A β-sheet is an awkward surface to bind. This one offers a fairly flat patch of valine, alanine and glycine, bordered by a tryptophan and by polar and charged side chains. A binder has to cover the greasy part closely while leaving polar groups with partners or with water. The target was a DUF503 domain-containing protein from Bacillota, and the binder was a helical minibinder of 77 residues.

Target sequence: MGVRSKTVFVGVLTVELFCHAAMSLKDKRRVLRSLLDRLRGRYNVACAEVDGHDRWQVATIGIASVSNSANHLQDLLAGVLRFIQSSVELEVMDHQVEIW

Starting binder: MRDLTEEELIGIAEIIAVAMAEAKSPEERREKREAYKEVLEEHGEALFEGKTEEEQERFAREIAEKARRRLEERRAQ

Folding the sequences together gives this model.
């Protein structure tokens, strides 16, 4: 046990997505809203879309949770990532997981 | 030791998720992580106090503001 007496851990998952099935910006927003709603309903996480991409088919979403268990956060975020990767409307281009 | 309530998670986690996803470089991401970690270590025990949803949102905004000030102080030097 090399871990200090830490009581708060933060888990962060950042995902870059390509909405290959979207035919318009409206389509992309619908697909992402549906994804975020499903994540919030299925997992104990906060999530939000971050704007700023030049290509309208590209989106970045941030997902986070705070817990007193680092292992819980790792399992939770791995489950979230697998759920996103199973989408037929979206392709995961990149992701980054942090526990701090 | 207990798990956080859903209400305690929403306010702070959403702010952190956005801030981290907005980082444009590995260095900016590390700076944001350090700032949020420092503020949470100073105020983290308050996360586990019973709070209303309104109190949690106010606390989350205070955490975010303190983290922004830490980042500004580092850049202003």

All structures and outcomes here were computed, and none was tested by experiment. Each variant was made from, and compared with, the best design up to that point, called the reference. Replacements always refer to the binder.

## Variant 1: E45G

E45G left the binder's predicted hold on the target as it was. Position 45, in the second helix, had no lasting contact with the target as either glutamate or glycine, so there was apparently little to lose in this pose. The reference kept Glu45.

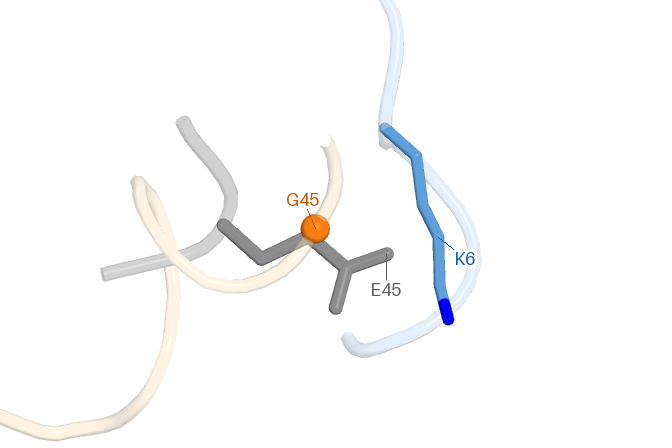
E45G near the target's Lys6, with the old side chain in gray, the new one in orange and target residues in blue. Throughout, dashed lines are the polar contacts of just the one model drawn; the text goes by what most predictions agree on, which may be fewer bonds.

## Variant 2: I12E and R29L

Predicted affinity after I12E and R29L was sharply reduced, and the binder could no longer be placed reliably. Arg29, in the second helix, had hydrogen-bonded to the target's Thr14, rested against Gln96 and formed a salt bridge with Glu98. Leucine can make neither polar bond. That is a plausible cause, though adding a charge at Ile12, a first-helix residue off the interface, may also have mattered.

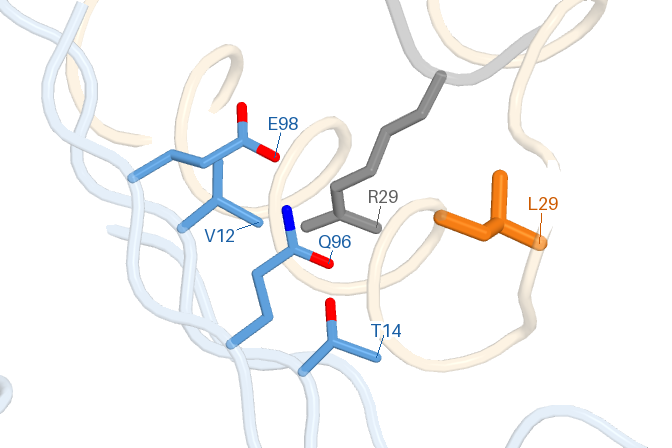
R29L laid onto the reference pose, with the target's Val12, Thr14, Gln96 and Glu98.

## Variant 3: L4F and L47K

Binding was modelled for L4F with L47K, and the pair hurt it. Leu4, in the opening loop, had grazed the target's Val66 and Ser67, while Leu47, in the second helix, had leaned on Val8. Neither new residue kept those contacts, and the binder's Phe48 also lost Val8. Lysine is a poor partner for valine, but the two replacements could not be judged separately.

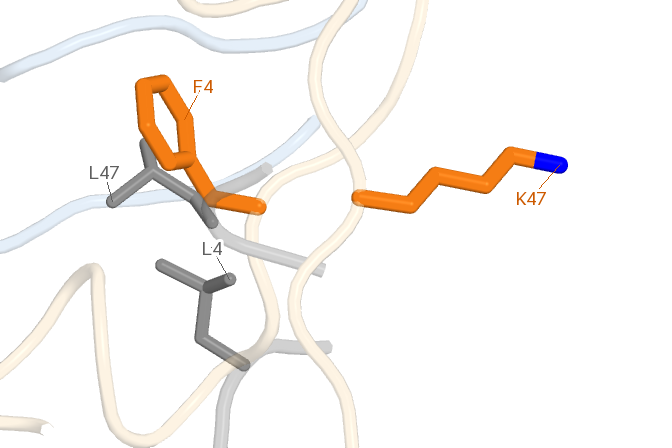
L4F and L47K, with the old binder laid onto the new pose.

## Variant 4: D3E and L47I

D3E and L47I were expected to improve binding. Ile47 preserved the nonpolar contact with the target's Val8, while Glu3, in the opening loop, gave up the aspartate's faint touch on the target's Asn68. The contacts offered no clear reason for the gain. Both replacements entered the reference.

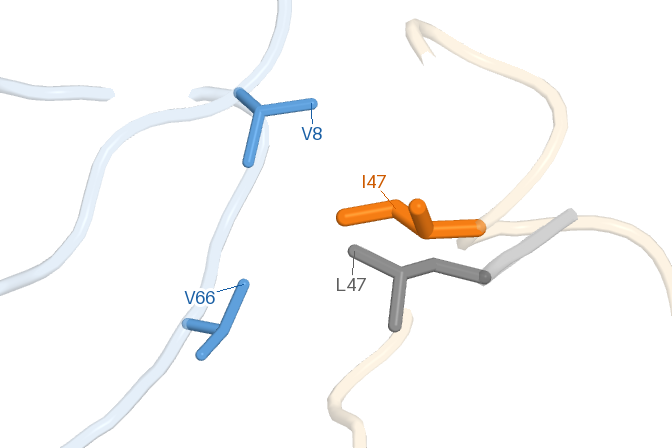
L47I beside the target's Val8 and Val66.

## Variant 5: Y36L

Y36L left the predicted hold far looser, with no dependable pose. Tyr36, in the second helix, had lain against the target's Trp100. Leucine is hydrophobic but shorter and lacks a flat ring, so it probably could not cover the indole in the same way.

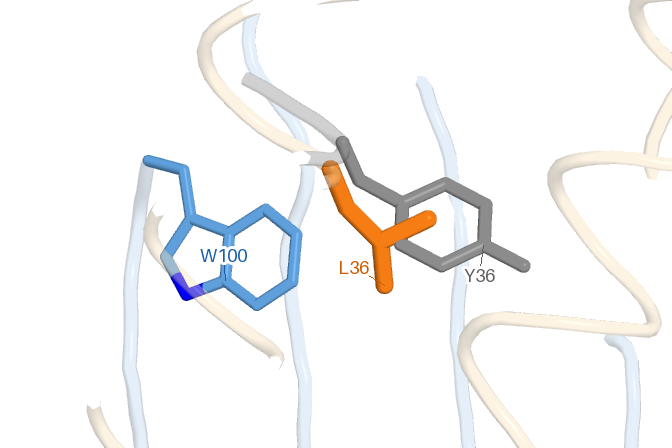
Y36L beside the target's Trp100.

## Variant 6: E7D and A64V

Computed affinity after E7D and A64V was improved. Neither position 7 in the first helix nor position 64 in the third held a persistent target contact, before or after, so the interface did not explain the result. Both were carried forward.

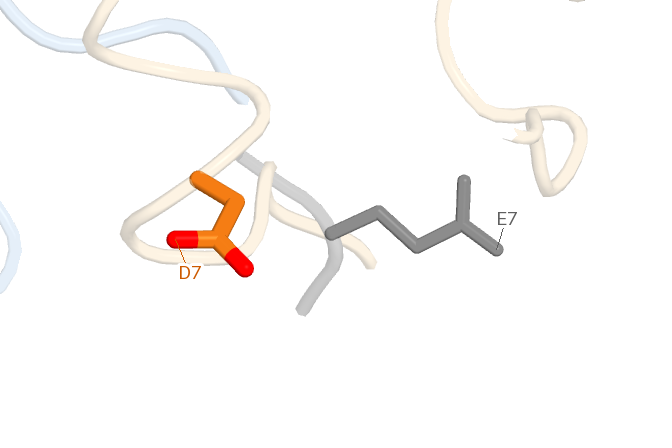
E7D, with the old binder laid onto the new pose.

## Variant 7: H43R

Binding was modelled for H43R, which hurt it badly. Position 43, in the second helix, made no regular target contact as histidine or arginine. The longer, charged side chain may have disturbed the binder itself, but the contacts gave no answer.

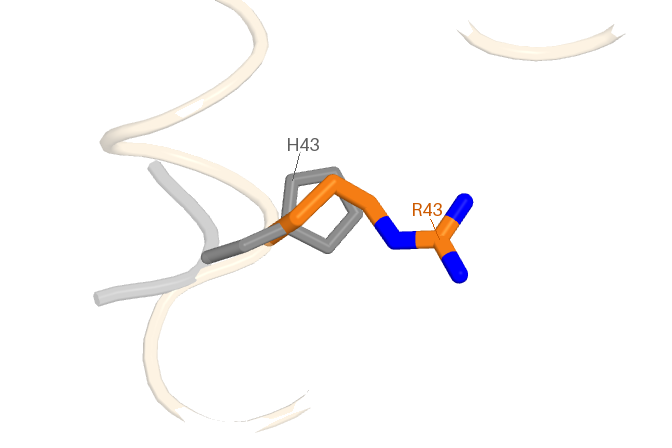
H43R in the binder, with no target residue close enough to draw.

## Variant 8: L9A and E41T

L9A and E41T were expected to weaken binding greatly, and the binder's placement became uncertain. Leu9, in the first helix, had nestled against the target's Asn44, Val45 and Ser65, whereas Glu41, in the second, only brushed Lys6. Shrinking leucine to alanine seems the likelier cause, although threonine also removed a charge and suits helices less well.

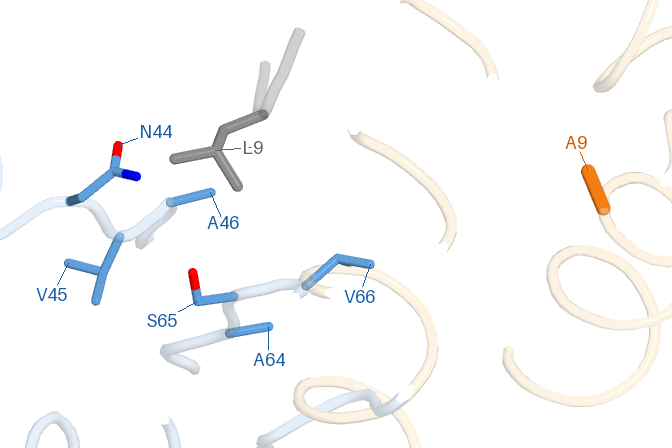
L9A laid onto the reference pose, with target residues including Asn44, Val45 and Ser65.

## Variant 9: R2H

R2H loosened the predicted hold. The backbone of Arg2, in the opening loop, had hydrogen-bonded to the target's Ser67 and Asn68, and His2 made no lasting contact. Histidine has the same backbone groups, so the side chain presumably influenced where the loop lay.

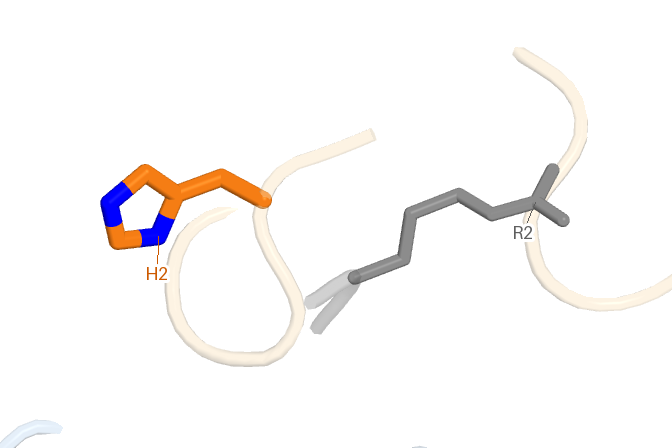
R2H, with the old binder laid onto the new pose.

## Variant 10: E22V

Predicted affinity after E22V was greatly reduced, and no trustworthy pose emerged. Glu22, in the first helix, had rested on the target's Val50. Valine might look the better partner, but glutamate can lend its methylene groups to such a contact while keeping its charge in water. The short, branched replacement may have lacked the reach or strained the helix.

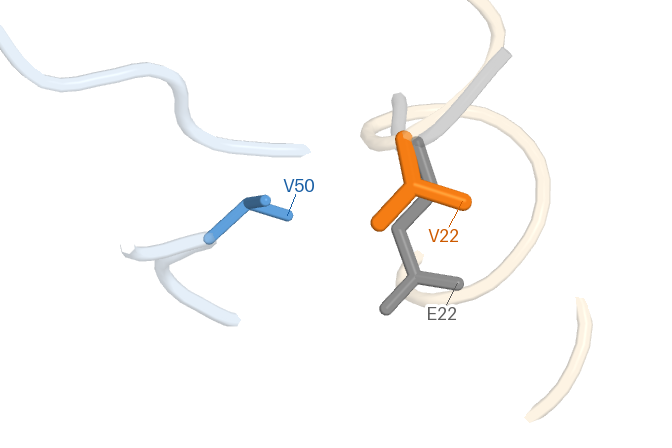
E22V beside the target's Val50.

## Variant 11: A17P

Binding was modelled for A17P, which helped it greatly. Ala17, in the first helix, had touched the target's Gly62 and Ile63. Proline kept both and added the target's Ala46 and Ala64. Proline usually disrupts helices, but here its compact ring seemed to suit the shallow hollow left by glycine and alanine.

The binder also moved. Its Arg29 settled against the target's Thr14, and Glu53 and Gln56 in the third helix reached the target's Asn68. Meanwhile binder residues Ala13, Ile16 and Ile47 let go of the target's Ala64, Val10 and Val8, respectively. The gain may therefore have reflected the new seating as much as the ring. Pro17 joined the reference.

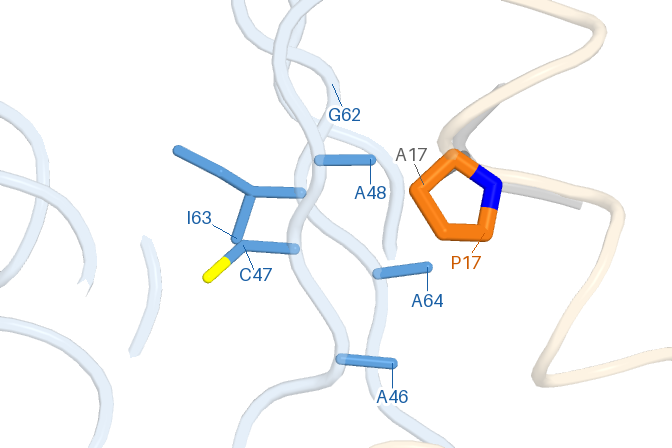
A17P with the target's Ala46, Cys47, Ala48, Gly62, Ile63 and Ala64.

## Variant 12: I15T

I15T was expected to improve binding. Position 15, in the first helix, stayed off the target, but the third helix gained ground: binder Arg68 met the target's Ala46, and Leu71 met its Cys47 and Ala48. Pro17 lost the target's Ile63. The smaller, more polar threonine may have let the helices settle differently, and it was kept.

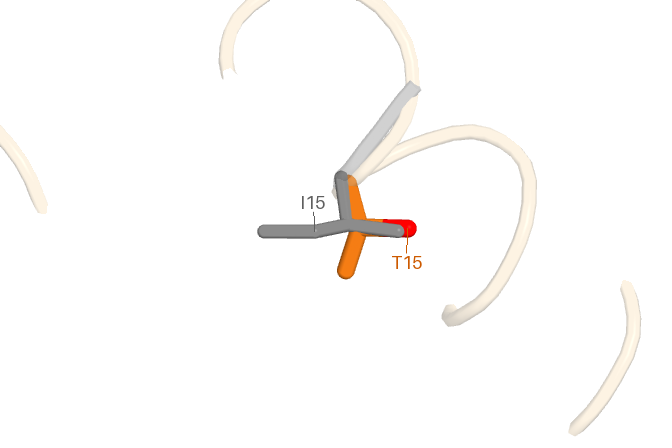
I15T in the binder, with no target residue close enough to draw.

## Variant 13: E45D and E57A

E45D and E57A left the predicted hold looser. By now binder Glu45 lay along the target's Lys6, Thr7 and Val8, hydrogen-bonding to the backbone of the latter two and to the Thr7 side chain. Aspartate kept the backbone bonds but lost the side-chain bond and the packing against Val8. Binder Arg29 also lost its packing against the target's Thr14.

Position 57, in the third helix, skimmed the target's Asn68 either way, so the shorter reach at 45 was the likelier, though unproven, cause. Glycine had been tolerated there earlier, when the position had no target contacts to lose.

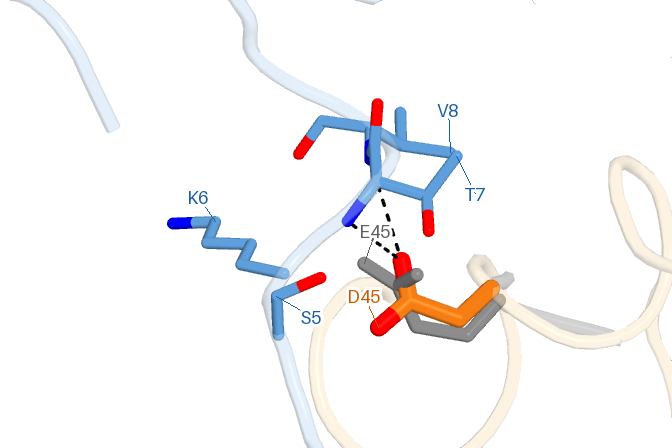
E45D beside the target's Ser5, Lys6, Thr7 and Val8.

## Variant 14: V64K

Computed affinity after V64K was far lower, and the complex had no reliable arrangement. Binder Val64, which had been off the interface when introduced, now sat against the target's Asn44, Val45, Ser65 and Val66. Lysine probably forced a long, charged side chain into a snug site with no acidic partner.

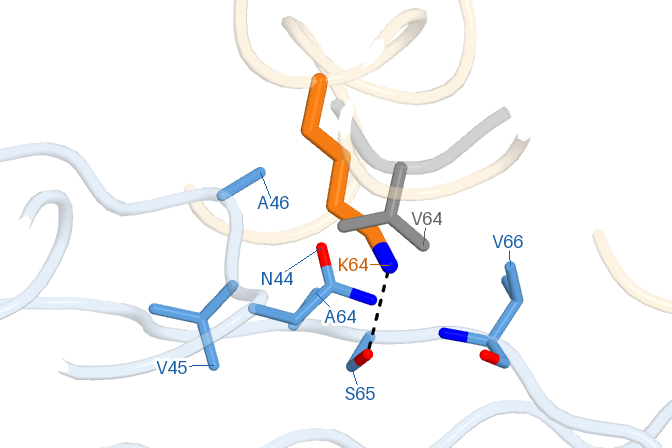
V64K with target residues including Asn44, Val45, Ser65 and Val66.

## Variant 15: A21Y and A60F

Binding was modelled for A21Y with A60F, and the pair hurt it severely. Ala21, in the first helix, had touched the target's Val50. Tyrosine added Thr14, Thr60 and Asp51, hydrogen-bonding to the last. In the third helix, Phe60 kept the target's Val66 and traded Ser67 for Asn44 and Ser65.

The binder shifted, and its second helix found new contacts with the target's Val8 and Ser67. However, Ile16 left the target's Trp100, and Pro17 left Ala46 and Cys47. One or both rings probably pried the first helix from its seat.

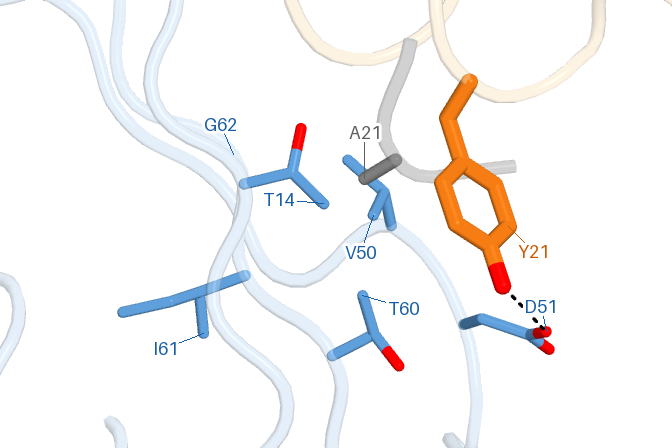
A21Y with target residues including Thr14, Val50, Asp51 and Thr60.

## Variant 16: V18Y

V18Y was expected to weaken binding substantially. Val18, in the first helix, had only grazed the target's Ala48 and Val50. Tyrosine pressed more fully against Val50, and binder Leu40 and Phe48 gained contacts elsewhere. Yet Ile16 lost the target's Ala64, and Pro17 lost Ala46 and Cys47. Added bulk seemed to come at the expense of the central fit.

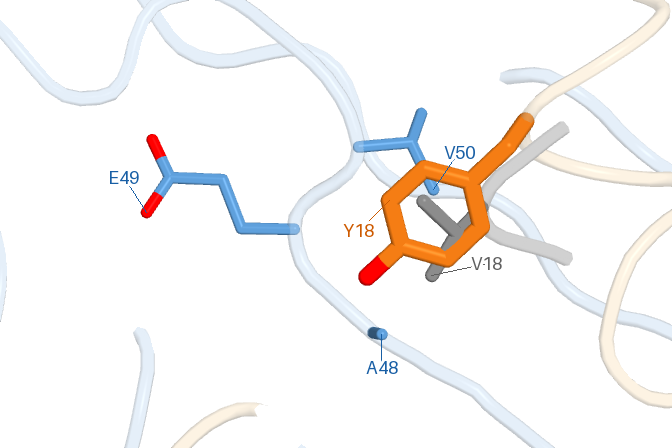
V18Y beside the target's Ala48, Glu49 and Val50.

## Variant 17: V18W and M20R

V18W and M20R left the predicted hold much looser, with no credible pose. Met20, in the first helix, had lain against the target's Val12 and Trp100, and arginine brought a charge to that greasy spot. Tryptophan added bulk at position 18, where tyrosine had already fared poorly. Either could have been responsible.

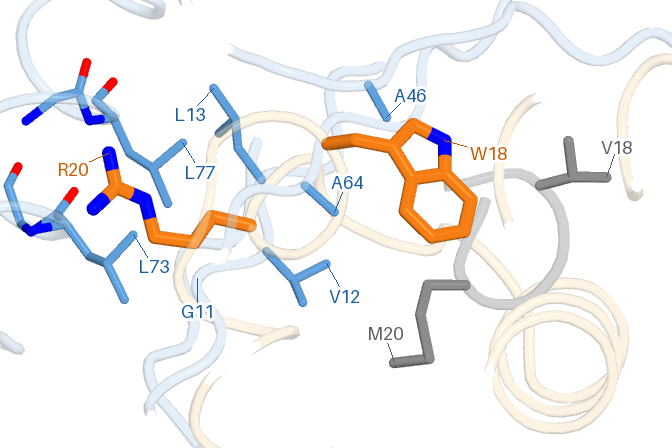
M20R and V18W laid onto the reference pose, with target residues including Val12, Ala46 and Ala64.

## What this target wants

The best design overall was variant 12, carrying D3E, E7D, I15T, A17P, L47I and A64V. It had a confidently modelled interface and was predicted to bind far better than the starting binder.

Final binder: MRELTEDELIGIAETIPVAMAEAKSPEERREKREAYKEVLEEHGEAIFEGKTEEEQERFAREIVEKARRRLEERRAQ

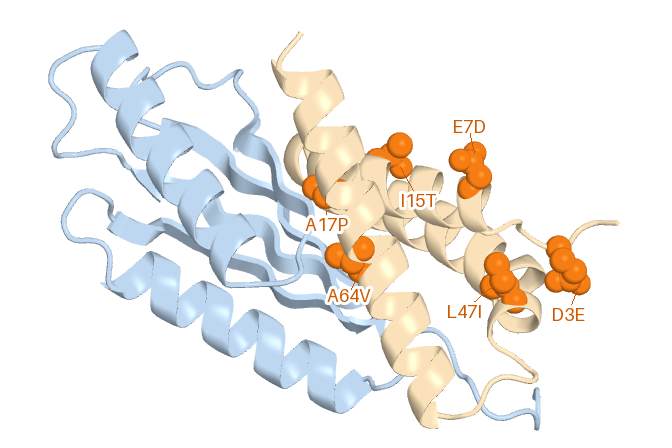
The final complex, with the target in pale blue, the binder in pale orange and side chains that differ from the start as orange spheres.

The predictions favored compact, nonpolar side chains against the sheet. Binder Pro17 covered the target's Ala46, Cys47, Gly62 and Ala64, while Ile16 and Met20 met its Val12 and Trp100. In the third helix, Val64 and Leu71 extended the coverage along the target's 44–48 stretch. Against Trp100, the aromatic Tyr36 was preferred to leucine.

Around that core, the predictions favored long polar side chains. Binder Arg29 and Arg33 paired with the target's Glu98, and Glu72 with its Arg40, though positions 33 and 72 were never varied. Binder Glu45 reached the target's Thr7 and Val8, and Glu22 suited Val50 better than valine did.

The predictions argued against lysine at binder position 64, a large ring at 18 and, from paired replacements only, rings at 21 and 60 or a charge at 20. Positions off the interface also needed care, as H43R showed. Above all, extra contacts were a poor trade when they displaced the first helix from its close fit on the sheet.